The starting design is a 67-residue helical minibinder directed at Darcynin, a protein from the Telluria group.

Target sequence: MKPKLTYTVIMCYNFSNTWLGMSRDQRKAFEMEHVVPIFARYDKLLRRRAYDAEGFCTEFTDFMIIETTDLAYYYYMVEELRDSRLLSDGLCSIDKVFIGIEDGYHQFEEDLAKEVEHESVAA

Starting binder sequence: GSFLSKRELADGLRYLLSSDSDVKKAMPKETLRAVLKYADANSPEAAEIAREYFDERGKDFDAFLAQ

Nothing here is measured: every structure and every outcome is a computed prediction.

The binder lies mainly along the target's helical stretch from D25 to D43. From the binder's N-terminal loop, F3 reaches into a pocket lined by target Y13, F15, V35, F39, M64 and L86. The binder's first helix covers target M32, its second approaches target E33, and its third runs past target V36 and P37 toward D43.

## Trial 1: positions 1, 3, 35 and 38

The binder receives G to Y at position 1, F to L at position 3, V to L at position 35 and Y to V at position 38. G1 grazes the target, F3 occupies the pocket, V35 rests on target V36 and P37, and Y38 hydrogen-bonds to target R48.

Once these mutations are introduced, the predicted interaction weakens. No reliable binding arrangement emerges. Losing two aromatic side chains may be responsible, but the mutations cannot be judged separately.

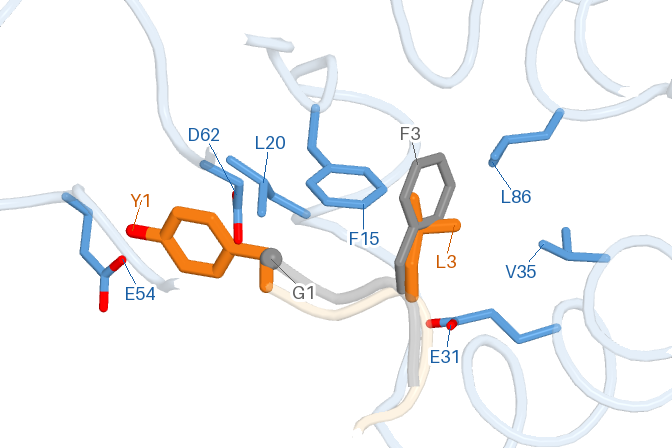
F to L at position 3 and G to Y at position 1, with old side chains gray, new ones orange, and target residues including F15, V35 and L86 blue. In every panel, a dashed line is a polar contact in that particular model; the discussion ignores those that don't recur across predictions.

## Trial 2: position 6

The mutation is K to E at position 6, a first-helix site without lasting target contact.

Against the starting design, it keeps predicted affinity near baseline. E6 makes no lasting contact either, which probably explains the tolerance, although contacts shift around binder F3 and L4. K6 stays.

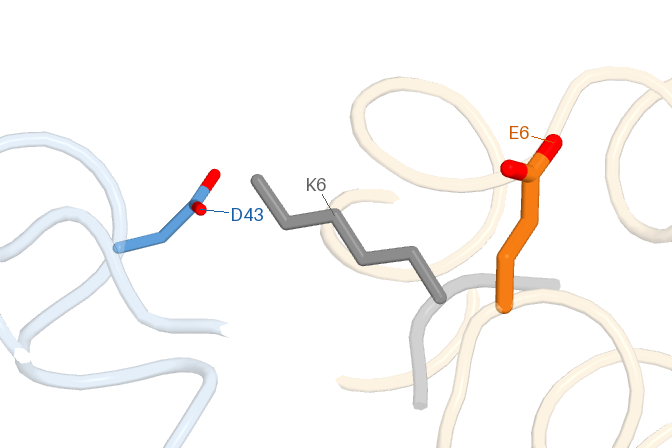
K to E at position 6, shown with target D43.

## Trial 3: positions 1, 2, 11 and 42

This trial combines G to P at position 1, S to N at position 2, D to K at position 11 and N to L at position 42. G1 skims the target, D11 brushes target K28, and S2 and N42 hydrogen-bond to target E31 and D43, respectively.

The variant is predicted to bind more weakly than the starting design. Its placement is uncertain, so the cause is unresolved; lost hydrogen bonds and repulsion from target K28 are both candidates.

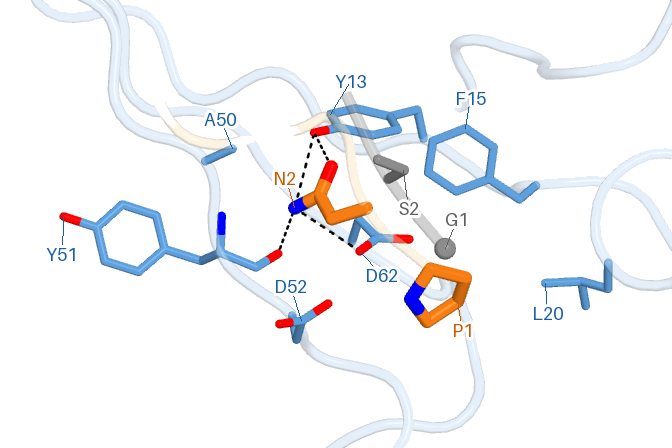
S to N at position 2 and G to P at position 1, with target residues including F15, D52 and D62.

## Trial 4: position 38

The mutation is Y to K at position 38. This third-helix tyrosine lies across target V36, F39, A40 and D43 and hydrogen-bonds to target R48.

The predicted outcome for engagement of the target is a large loss. The variant finds no dependable position on the target. Lysine lacks the ring's broad surface and would bring positive charge near target R48, which may explain the cost.

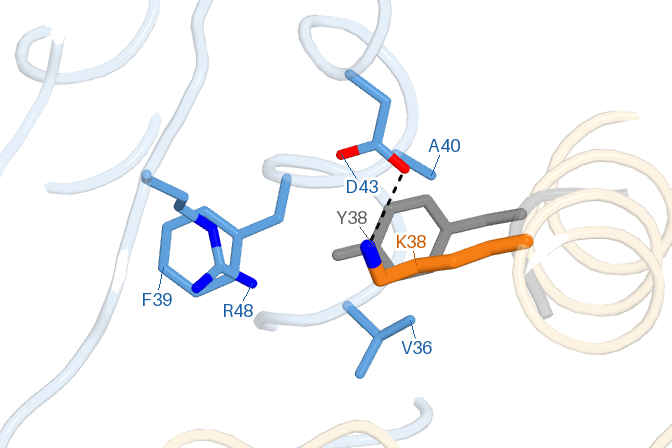
Y to K at position 38, with target V36, F39, A40, D43 and R48.

## Trial 5: position 26

Here the change is A to R at position 26, in the second helix, where alanine has no persistent contact.

With arginine in place, the modelled interaction strengthens. R26 forms a salt bridge with target E33, apparently reaching a charge that alanine could neither touch nor complement. This variant becomes the best design so far.

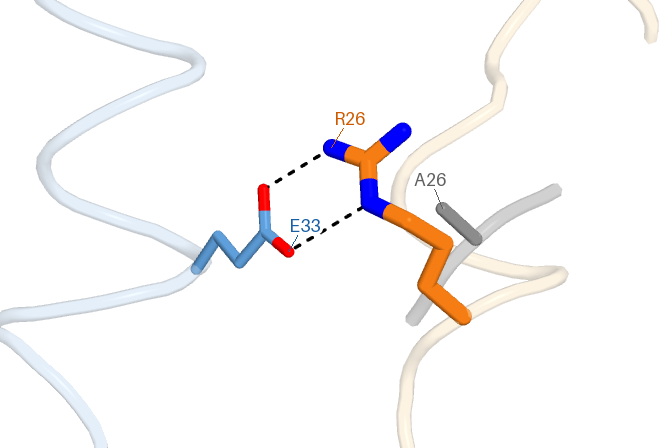
A to R at position 26, with target E33.

## Trial 6: position 12

The mutation is G to A at position 12, where the first helix only brushes target M32.

Relative to the best design so far, expected affinity stays about level. A12 touches target K28 and M32, but binder D11 loses its salt bridge to that lysine. The gain and loss may cancel, and G12 is retained.

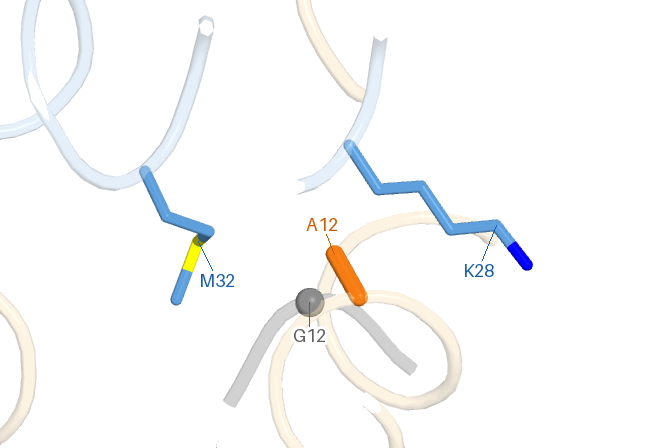
G to A at position 12, with target K28 and M32.

## Trial 7: position 31

This trial makes T to D at position 31, a third-helix residue resting against target P37.

The variant is predicted to bind much more strongly than the best design so far. D31 keeps the proline contact and adds a salt bridge with target R41. The benefit likely comes from gaining a charge pair without giving up packing. D31 is carried forward.

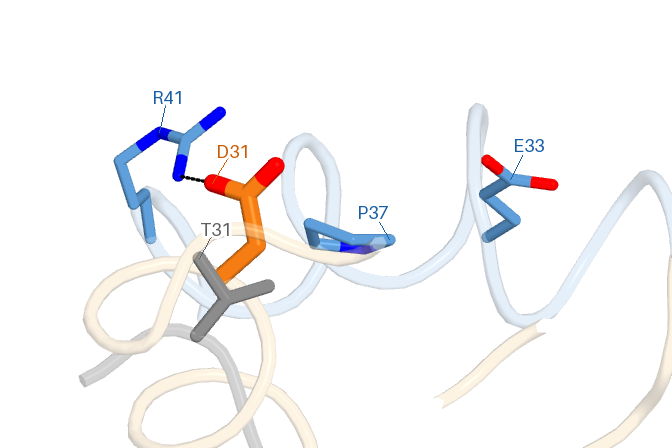
T to D at position 31, with target E33, P37 and R41.

## Trial 8: position 3

The mutation is F to Y at position 3, adding a hydroxyl to the ring that fills the target's pocket.

For target engagement, the computed result is a large loss. Y3 sits outside the pocket, against target R27, K28 and E31, and binder L4 loses its backbone hydrogen bond to target E31. The largely nonpolar pocket seems unable to accommodate the hydroxyl.

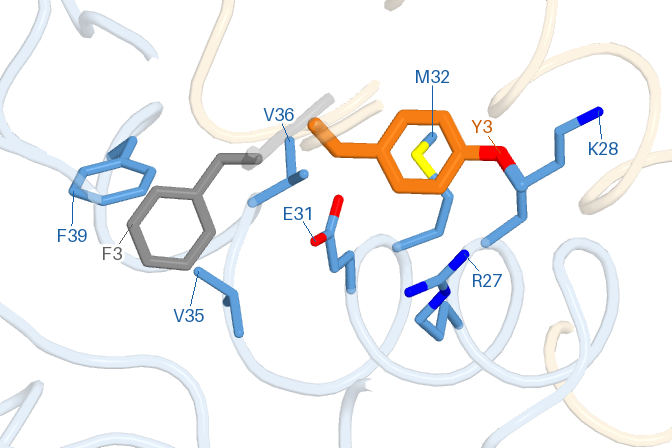
F to Y at position 3, with target residues including R27, K28, E31 and F39.

## Trial 9: positions 2, 18, 19 and 30

The mutations are S to G at position 2, S to A at position 18, S to D at position 19 and E to R at position 30. Loop residue S2 now only skims target F15, E31, D52 and D62; the others have no regular partners.

Once these are introduced, the predicted interaction strengthens. G2 remains marginal, A18 and D19 make no lasting contact, and R30 lies against target R41 despite their like charges. Binder Y15 gains a hydrogen bond to target D25, while binder E8 loses a salt bridge to target R24. These contacts do not clearly explain the gain, and all four mutations go forward together.

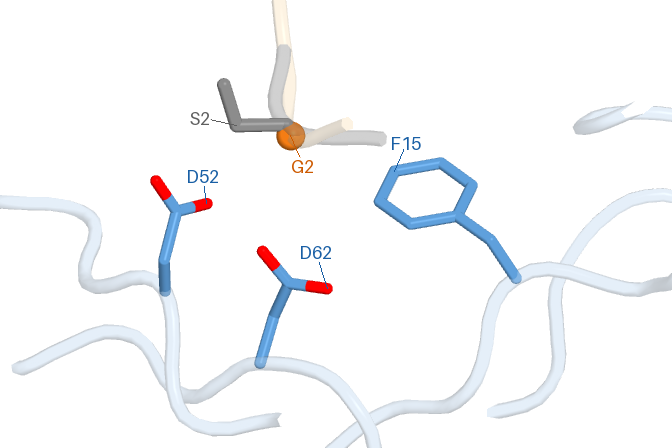
S to G at position 2, with target F15, D52 and D62.

## Trial 10: position 30

Next comes R to N at position 30, replacing the third-helix arginine that touches target R41.

Compared with the best design so far, predicted affinity is essentially unchanged. N30 has no stable contact, and binder E8 regains its bridge to target R24. Lost packing may offset relieved repulsion; arginine itself appears dispensable here, though it is kept.

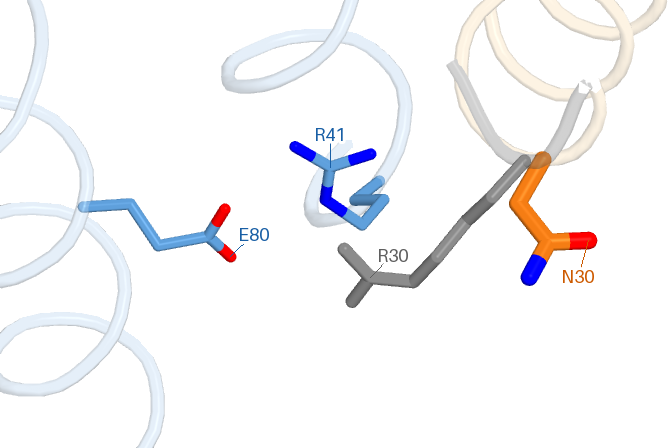
R to N at position 30, with target R41 and E80.

## Trial 11: position 9

The mutation is L to N at position 9, a first-helix leucine in slight contact with target V36.

This variant is expected to bind far more weakly than the best design so far. N9 grazes target M32 instead, a change too small to explain the effect. Leucine may support the binder's own hydrophobic core, a role poorly suited to asparagine.

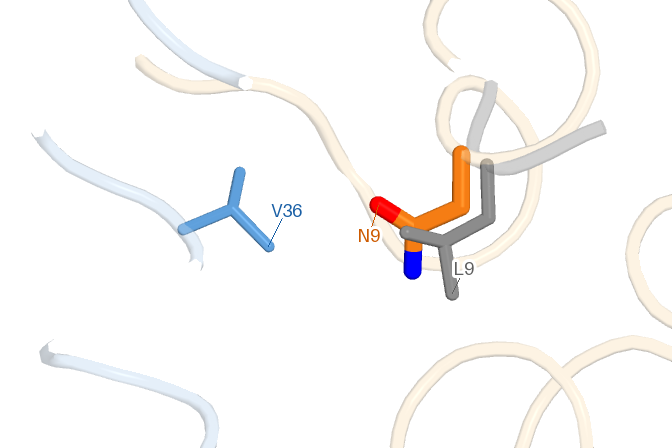
L to N at position 9, with target V36.

## Trial 12: position 26

This trial introduces R to V at position 26, where arginine lies against target E33 and forms a salt bridge with it.

The modelled effect on engagement is a loss. V26 scarcely reaches the glutamate, and binder Y15 loses its hydrogen bond to target D25. Valine, like the original alanine, is short and uncharged, which suggests that this site rewards reach and positive charge.

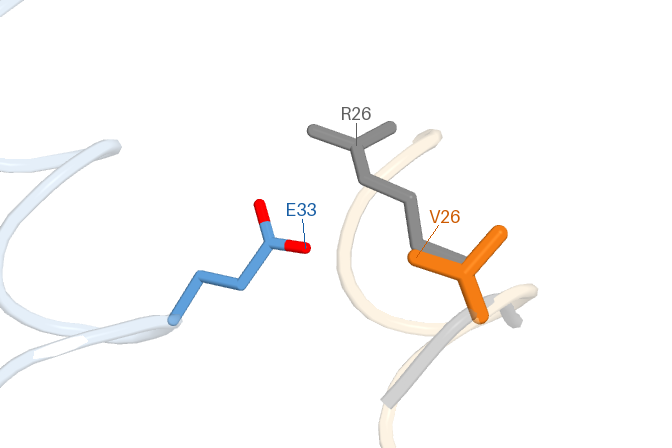
R to V at position 26, with target E33.

## Trial 13: position 13

The mutation is L to S at position 13, where the first helix presses against target M32.

With serine present, the computed interaction weakens. S13 keeps only a glancing contact with the methionine, and binder N42 loses its hydrogen bond to target D43. A small polar side chain probably covers this nonpolar patch too poorly.

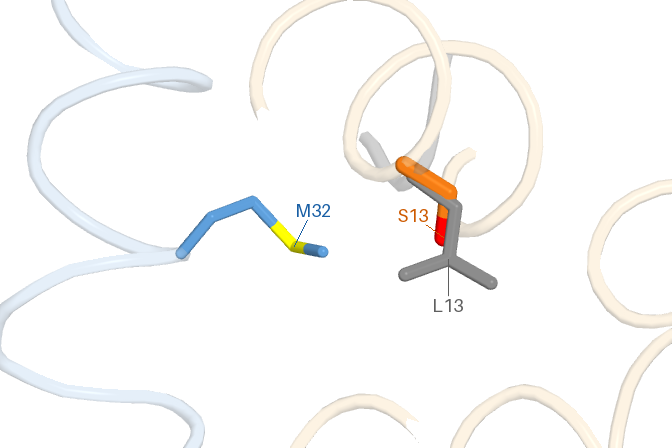
L to S at position 13, with target M32.

## Trial 14: position 23

The change is V to Y at position 23, a second-helix residue touching target E33.

Against the best design so far, it lowers predicted affinity. Y23 contacts target A29 as well as E33, and binder D11 forms a salt bridge with target K28, so the contacts do not explain the decline. The ring may be too bulky here.

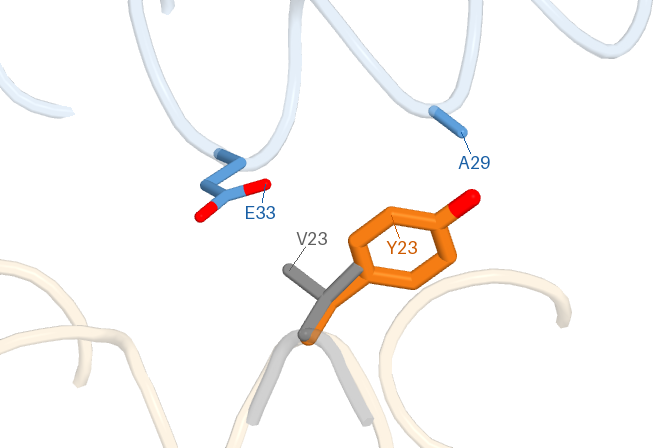
V to Y at position 23, with target A29 and E33.

## Trial 15: positions 3, 16, 31 and 38

This trial combines F to Y at position 3, L to V at position 16, D to I at position 31 and Y to T at position 38. F3 fills the pocket, L16 grazes target M32, D31 pairs with target R41, and Y38 hydrogen-bonds to target R48.

The variant is expected to bind far more weakly than the best design so far. It has no trustworthy placement. Tyrosine at position 3 is already costly alone, and the lost salt bridge and Y38 ring may add to that.

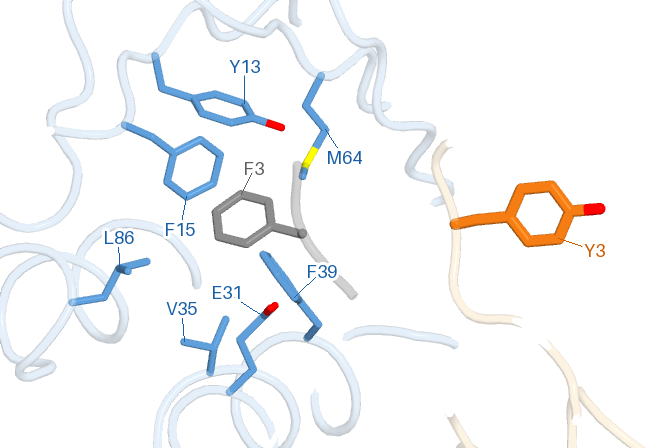
F to Y at position 3, laid onto the earlier design's pose, with target residues including Y13, F15, F39 and M64.

## Trial 16: position 3

The mutation is F to N at position 3, exchanging the pocket-bound ring for a small amide.

The predicted consequence for engagement is a large loss. N3 hydrogen-bonds to target Y13 and touches target A50, but gives up the broad hydrophobic contact. As with tyrosine, a polar group appears to be a poor substitute for a well-buried phenylalanine.

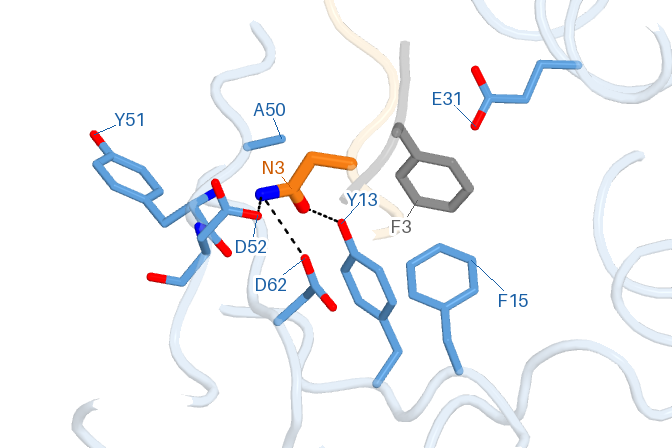
F to N at position 3, with target residues including Y13, F15 and A50.

## The resulting design

The best design overall comes from trial 9. It carries G2, A18, D19, R26, R30 and D31, and is predicted to bind far better than the start, with a confidently modelled interface.

Final binder sequence: GGFLSKRELADGLRYLLADDSDVKKRMPKRDLRAVLKYADANSPEAAEIAREYFDERGKDFDAFLAQ

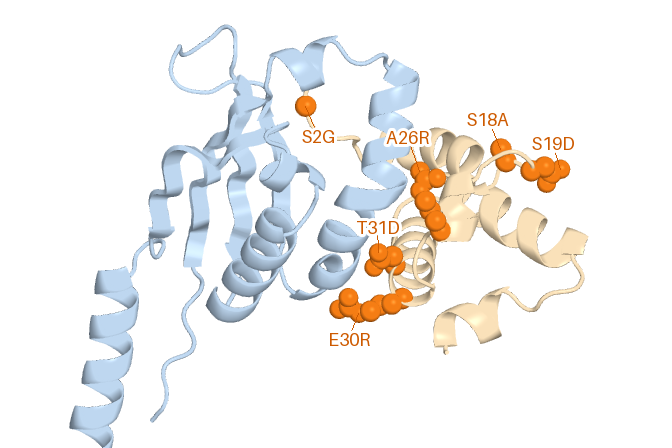
The whole final complex, with the target pale blue, the binder pale orange, and side chains that differ from the start as orange spheres.

The predictions favor a binder with hydrophobic anchors supported by complementary charges. The anchors are phenylalanine at position 3, in the pocket around target F15, F39 and M64; tyrosine at position 38, spanning target V36 to R48; and leucine at position 13, over target M32. The charges are arginine at position 26, facing target E33, and aspartate at position 31, facing target R41. Leucine at position 9 is also favored, possibly for the binder's fold, while positions 6, 12 and 30 tolerate the substitutions tried.

The predictions argue against polar groups at binder positions 3, 9 and 13, lysine at 38, short uncharged side chains at 26, and a bulky ring at 23.